# Shaping a minibinder against a GIY-YIG domain protein

The target is a GIY-YIG domain-containing protein from Alphaproteobacteria, possibly one domain of it. Its site combines an exposed strand, a hydrophobic patch and several basic side chains. All structures and outcomes here are computed predictions, untested by experiment.

Target sequence: MSRRFPFIAVYMMSSRPGGPLYTGVTADLNRRIYEHQSGLADGFTRKYNCKMLVWYEMHDLMGAAIQREKRIKKYPRRWKVNLIEAMNPEWRDLSETLWHN

Starting binder, 65 residues: MSEYEKQVAKLKSVFQNRKFSDSAKDAFEYLMNSKDEATFFSQYYQILEYLLEDDDDDDDDDDDE

The predicted pose of the binder on its target:
Amino acid sequence: MSRRFPFIAVYMMSSRPGGPLYTGVTADLNRRIYEHQSGLADGFTRKYNCKMLVWYEMHDLMGAAIQREKRIKKYPRRWKVNLIEAMNPEWRDLSETLWHN
Amino acid sequence: MSEYEKQVAKLKSVFQNRKFSDSAKDAFEYLMNSKDEATFFSQYYQILEYLLEDDDDDDDDDDDE
């Protein structure tokens, strides 16, 4: 297999369209989403059953992703919803496109 | 011991017993598993700052749920 870039990303999870939102950052989005969907992650996503990936933003460097995640976590809910709807207006589970192959 | 190895050891001693949010844990492990010295130092300050600030009670987030 050719070199595969780790999927460094900032992301948001929810349980349903318009539902509760979890914001996180990860060095490997595919692994992190699998952990959320399998119930292995602790905290907010287990408590509210947030297993749908509703938004993400790829980054080349972990430091940049961290800064973005810190800003987004401080956003009011409506700003987070604006981010989601700009790319995913139907609140589809985007994890299905991550596993495209 | 190289400066890189000294910093890796120092961070491990300071942070290895700390309870992190999921995001902070990923950031810490990313830094500790850097593939080379250049990557480590390019990310060092941003990740260190995040680890020091992220343990300020943001596990459930204060995002108005």

Each mutant changes the binder and is compared with the parent, the best design so far. Only a mutant that ranks higher replaces it.

## Helices 2 and 3 and their surroundings

Problem: Binder V14 has no steady target contact, and binder A27 grazes target M62 and I66. What do V14→A and A27→I do?

Solution: The mutant ranks lower and cannot be docked reliably. Isoleucine may crowd the interface, or alanine may loosen the binder's fold.

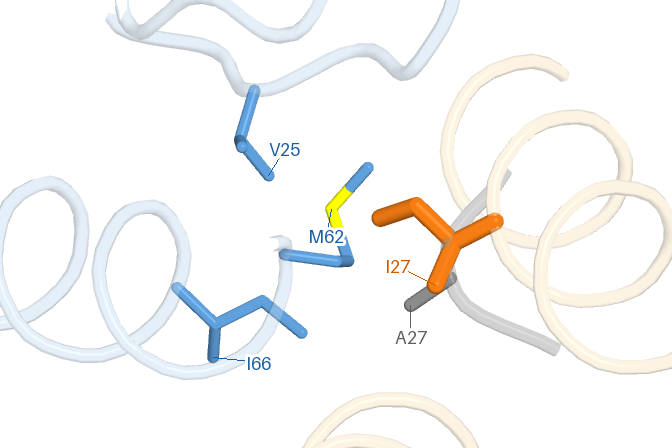
A27→I near target V25, M62 and I66, with the old side chain gray, the new orange and the target blue. Each close-up shows one of several predicted models, with close polar atoms joined by dashes; the text follows the consensus of the predictions, so the two can differ.

Problem: Binder S23 hydrogen-bonds to target V25's backbone, while binder E53 salt-bridges target K70. How do S23→N and E53→F fare?

Solution: Binding is predicted to be worse, and the pose is uncertain. Disrupting either polar contact could be responsible.

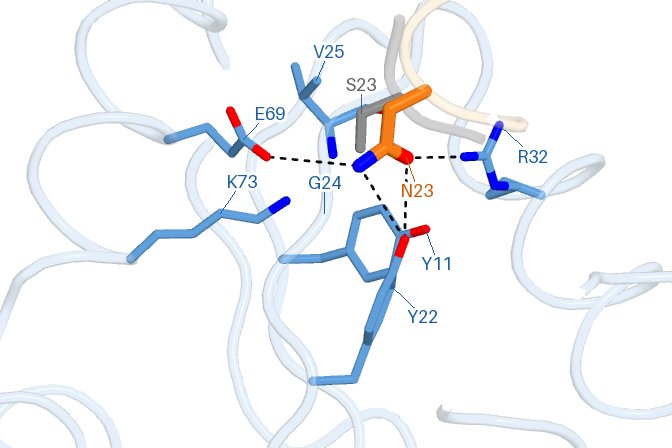
S23→N beside target G24 and V25.

Problem: E53→D shortens that partner of target K70, and D61→E lengthens a residue brushing target K73. Does length matter?

Solution: The rank hardly moves. D53 only grazes K70 and E61 has no steady contact, suggesting the salt bridge is dispensable.

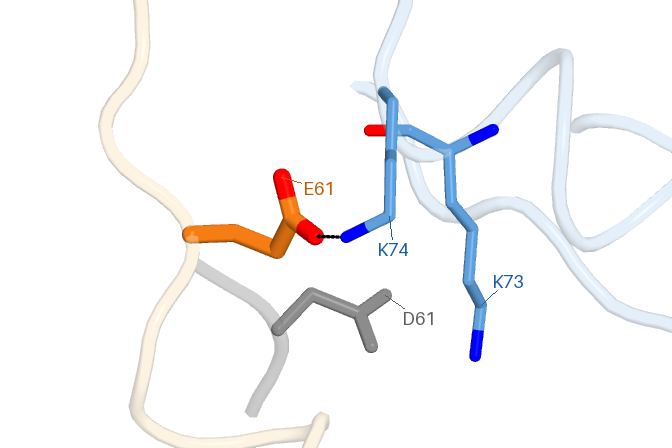
D61→E near target K73 and K74, with the old binder overlaid on the new pose.

Problem: Binder D22 contacts target R32, I47 rests on target M62, and D61 brushes target K73. Binder Y50 lies against target V25, I66, E69 and K70, hydrogen-bonding to E69. What follows from D22→Q, I47→K, Y50→R and D61→N?

Solution: This mutant ranks far lower, with no dependable pose. Positive charges plausibly suit neither the hydrophobic patch nor nearby K70, though no change is isolated.

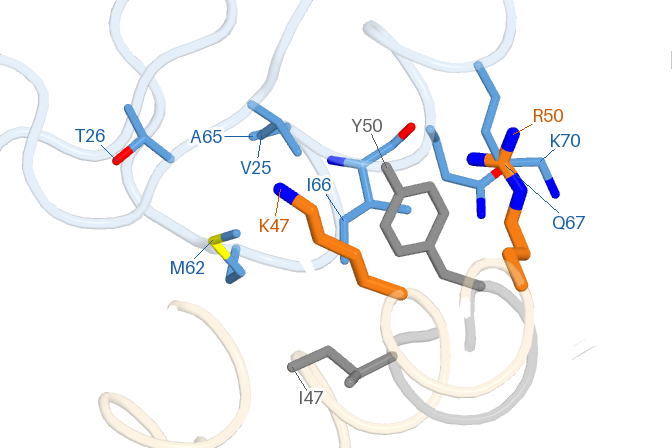
Y50→R and I47→K near target M62, I66 and K70, overlaid on the parent's pose.

Problem: With binder I47 on target M62 and binder E49 grazing target K70, what about I47→V and E49→R?

Solution: Predicted binding is about the same. V47 lightly touches target M62 and I66, perhaps preserving enough hydrophobic cover, and R49 seems tolerated despite K70's like charge.

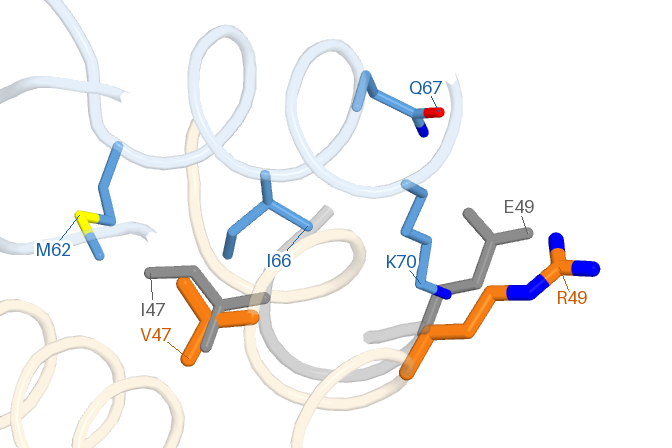
I47→V and E49→R facing target M62, I66 and K70.

Problem: Binder Q43 leans on target L61 and hydrogen-bonds to the backbone of target M62 and G63. Binder Y50 bonds to target E69. Where do Q43→W and Y50→I land?

Solution: Far lower, without a trustworthy pose. Lost hydrogen bonds, tryptophan's bulk or the missing tyrosine ring could each contribute.

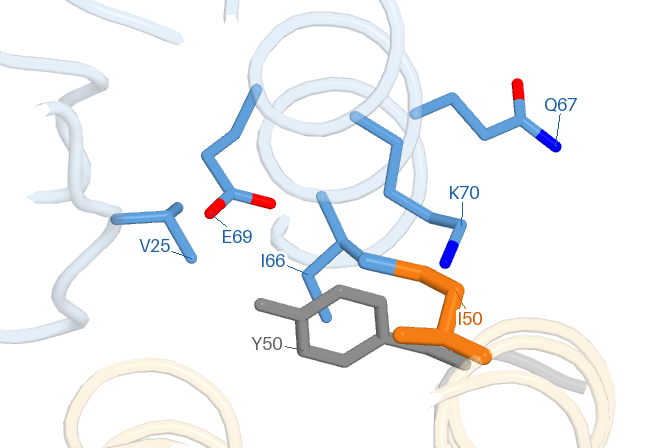
Y50→I among target V25, I66, E69 and K70.

## The acidic tail and helix 3

Problem: Binder D60 skims target F44 and K47, and D61 skims target K73. What comes of D60→T and D61→N?

Solution: The ranking holds about level. T60 settles against F44, while N61 brushes target K73 and K80. Neither acid appears essential here.

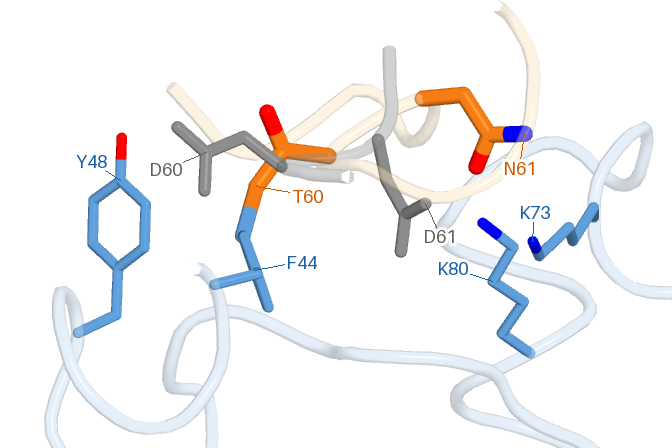
D60→T and D61→N near target F44, K73 and K80, with the old binder overlaid on the new pose.

Problem: Binder Q46 sits on target G63, and binder D59 grazes target F44. How do Q46→I and D59→Y compare?

Solution: The mutant is predicted to bind better and becomes the parent. I46 covers target G63, I66 and Q67, and Y59 meets target F44 and Y48. Binder D60 also gains a backbone hydrogen bond to target L21 and a salt bridge to target K80. Added nonpolar contact at either changed position may explain the gain.

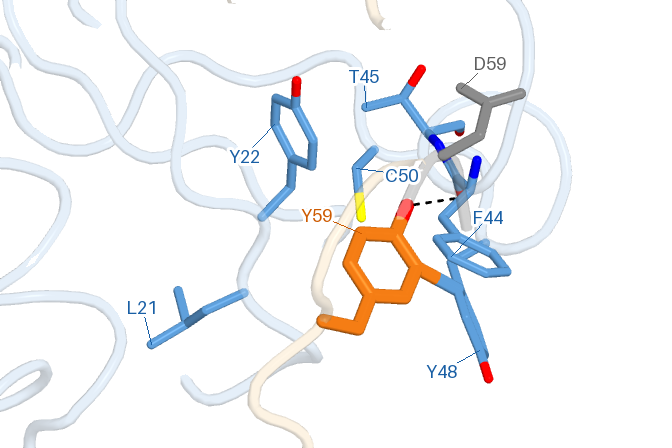
D59→Y near target F44 and Y48, with the old binder overlaid on the new pose.

Problem: Binder Q43 now contacts target L61 and G63, while binder D57 rests against target Y22 and F44. What do Q43→E and D57→Y bring?

Solution: Little difference in rank. E43 bonds to the backbone of both target M62 and G63, but Y57 finds no steady partner and several other contacts disappear. Gains and losses may cancel.

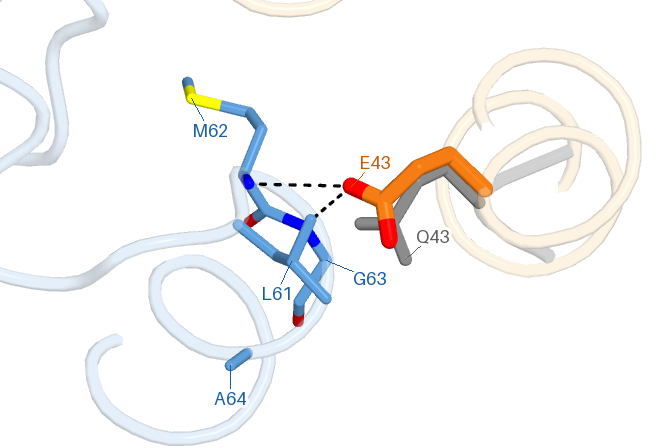
Q43→E beside target L61, M62 and G63.

Problem: Binder D62 brushes target R77, while binder K35, D63 and E65 lack steady contacts. What happens with K35→E, D62→Y, D63→Y and E65→Q?

Solution: The mutant ranks higher, and all four carry forward. Binder E35 touches target R4, Y62 lies on target P20, Y63 grazes R77, and Q65 stays free. Tyrosines may offer the tail useful packing surface, but the credit cannot be divided.

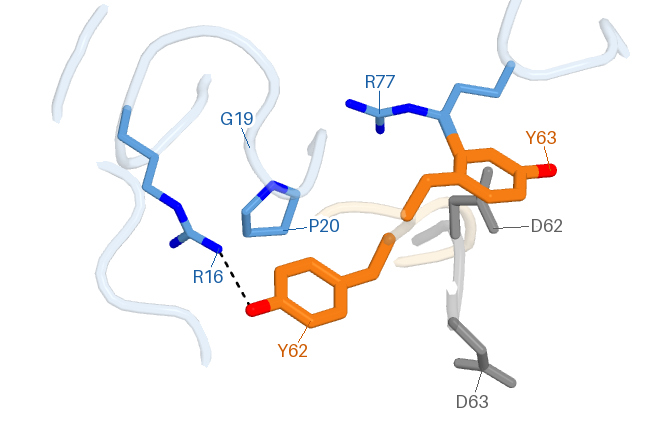
D62→Y and D63→Y near target R16, P20 and R77.

Problem: Binder Y4 has no steady target partner, and Q43 still contacts target L61 and G63. What if Y4→R accompanies Q43→E?

Solution: Predicted binding is better, making this the parent. Binder R4 makes no steady contact, while E43 again bonds to the backbone of target M62 and G63. A carboxylate suits the exposed amides at a helix's start, but Q43→E gave no net gain alongside D57→Y, so its share is uncertain.

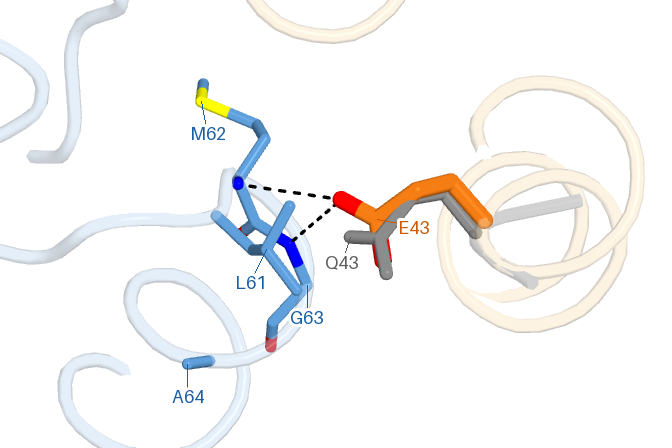
Q43→E against target L61 through A64.

## Helix 2 and the flanking contacts

Problem: Binder D26 hydrogen-bonds to target T26 and A27 and salt-bridges target R31 and R32. Binder E37 has no steady partner. How do D26→S and E37→D perform?

Solution: About as well as the parent. S26 keeps the hydrogen bonds, and binder E29 picks up R31, possibly compensating for the lost bridges.

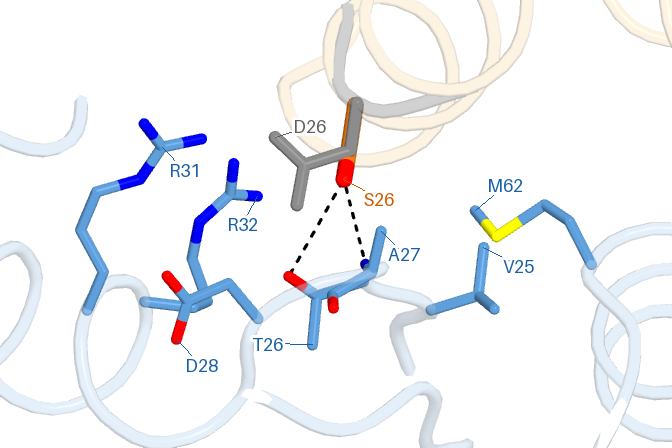
D26→S near target T26, A27, R31 and R32.

Problem: What if D26→S, at that same polar cluster, comes with D55→P, at a loop position without steady target contact?

Solution: The rank is essentially unchanged. S26 still bonds to target T26 and A27, and P55 stays free. Those hydrogen bonds may matter more than the charge.

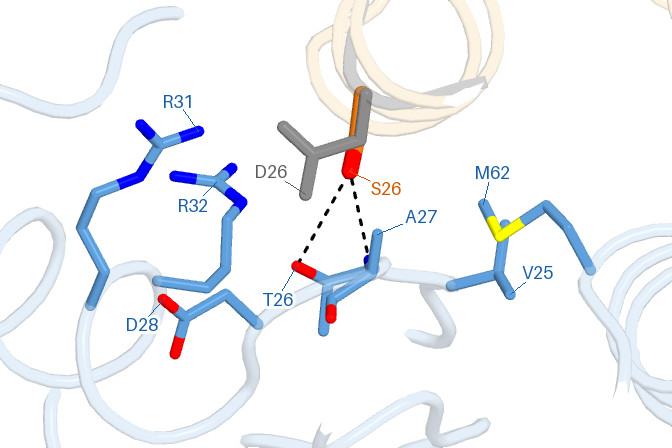
D26→S beside target T26 and A27.

Problem: Binder D22 hydrogen-bonds with target R32 and D42, close to the latter's negative charge. Binder D58 skims target Y22 and F44. What results from D22→R and D58→F?

Solution: Predicted binding barely shifts. R22 salt-bridges target E35 but approaches positive target R31 and R32, perhaps trading one repulsion for another. F58 finds no lasting contact.

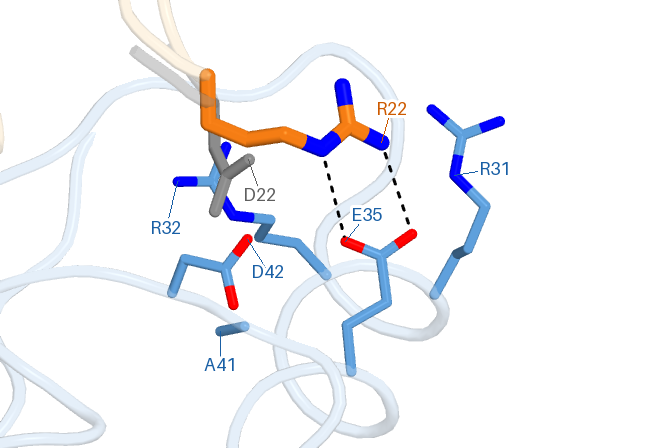
D22→R among target R31, R32, E35 and D42.

Problem: Binder D26 holds its polar cluster, I47 touches target M62, D60 bonds to target T23 and K80, and N33 has no steady partner. What about D26→L, N33→I, I47→T and D60→M?

Solution: The mutant is predicted to bind far worse and cannot be placed confidently. Leucine lacks the hydrogen bonding that serine preserves, and threonine is more polar than the tolerated valine. Both are suspects, as is losing D60.

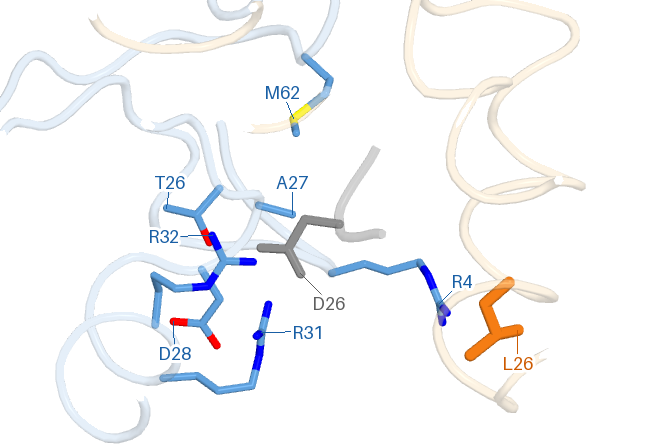
D26→L near target T26, R31 and R32, overlaid on the parent's pose.

Problem: Binder E29 lacks a steady contact, and binder I46 rests on target G63. Do E29→F and I46→L alter the ranking?

Solution: Not appreciably. F29 remains unengaged, while L46 covers target G63 and Q67, suggesting either aliphatic shape fits.

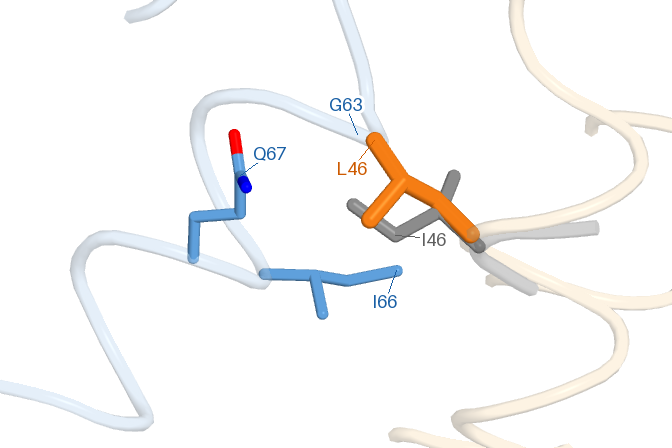
I46→L facing target G63, I66 and Q67.

Problem: Suppose D26→S, opposite target T26 and the arginines, is paired with N33→L, where the binder makes no steady contact. What then?

Solution: It roughly ties with the parent. S26 retains its bonds to target T26 and A27, which again seem sufficient, and L33 stays unengaged.

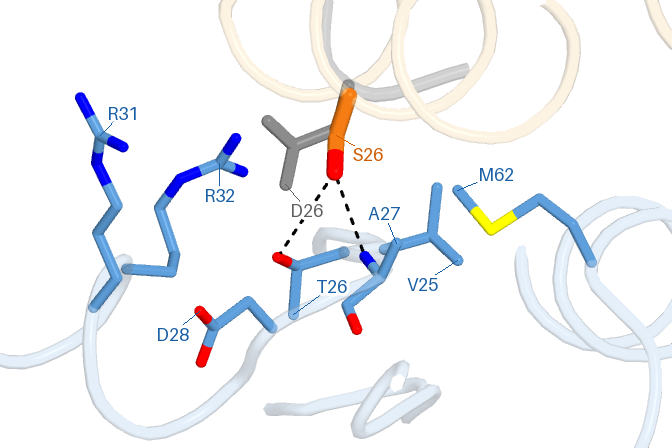
D26→S with target T26, A27 and R32.

Problem: Binder Y30 lies against target I8, A27 and M62, hydrogen-bonding to M62's backbone. Binder E35 now lacks a steady partner. What do Y30→W and E35→K yield?

Solution: The mutant ranks higher and is kept. W30 gives up the hydrogen bond but adds target L61 to its packing, while the restored K35 makes no steady contact. The larger ring probably fills the hydrophobic patch better, though it is not tested alone.

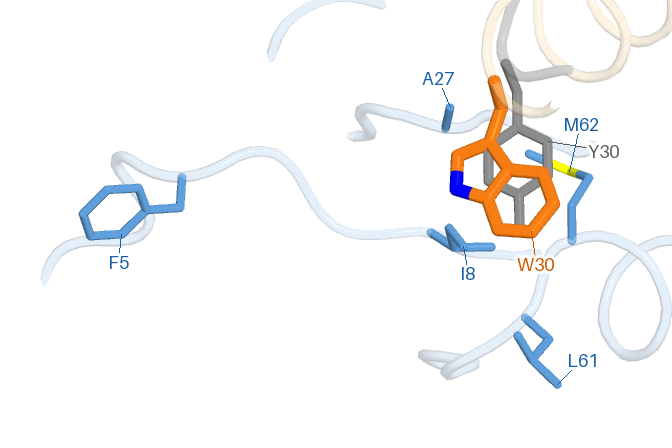
Y30→W among target I8, A27, L61 and M62.

## The whole interface

That last mutant is the best overall, ranking far higher than the start.

Final sequence: MSEREKQVAKLKSVFQNRKFSDSAKDAFEWLMNSKDEATFFSEYYIILEYLLEDDDDDYDDYYDQ

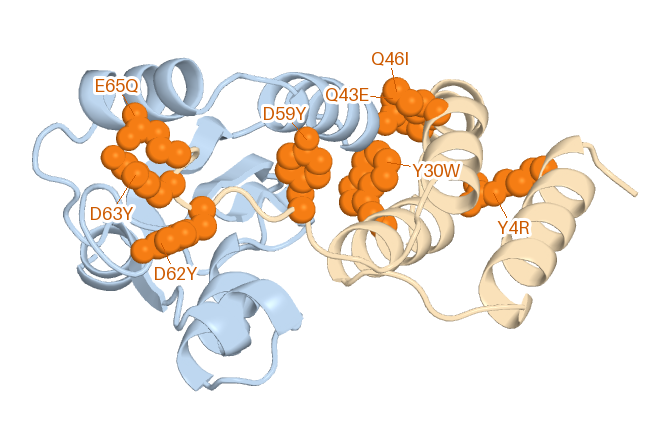
The final complex, with the target pale blue, the binder pale orange and side chains differing from the start as orange spheres.

The predictions favor hydrophobic cover around target L61, M62, G63 and I66: a large aromatic at binder position 30 and aliphatic side chains at 46 and 47. Binder Y50 and S23 appear worth keeping for their bonds to target E69 and V25, although neither is changed alone.

Around this core, they favor hydrogen bonding from aspartate or serine at binder 26 and glutamate or glutamine at 43. Tail tyrosines at 59, 62 and 63 accompany gains, though their contacts shift, while the salt bridges from 26 and 53 seem optional.

They disfavor combinations that put charged or polar residues at binder 47, replace Y50, enlarge binder S23 or A27, or put bulky hydrophobic side chains at 26 or 43.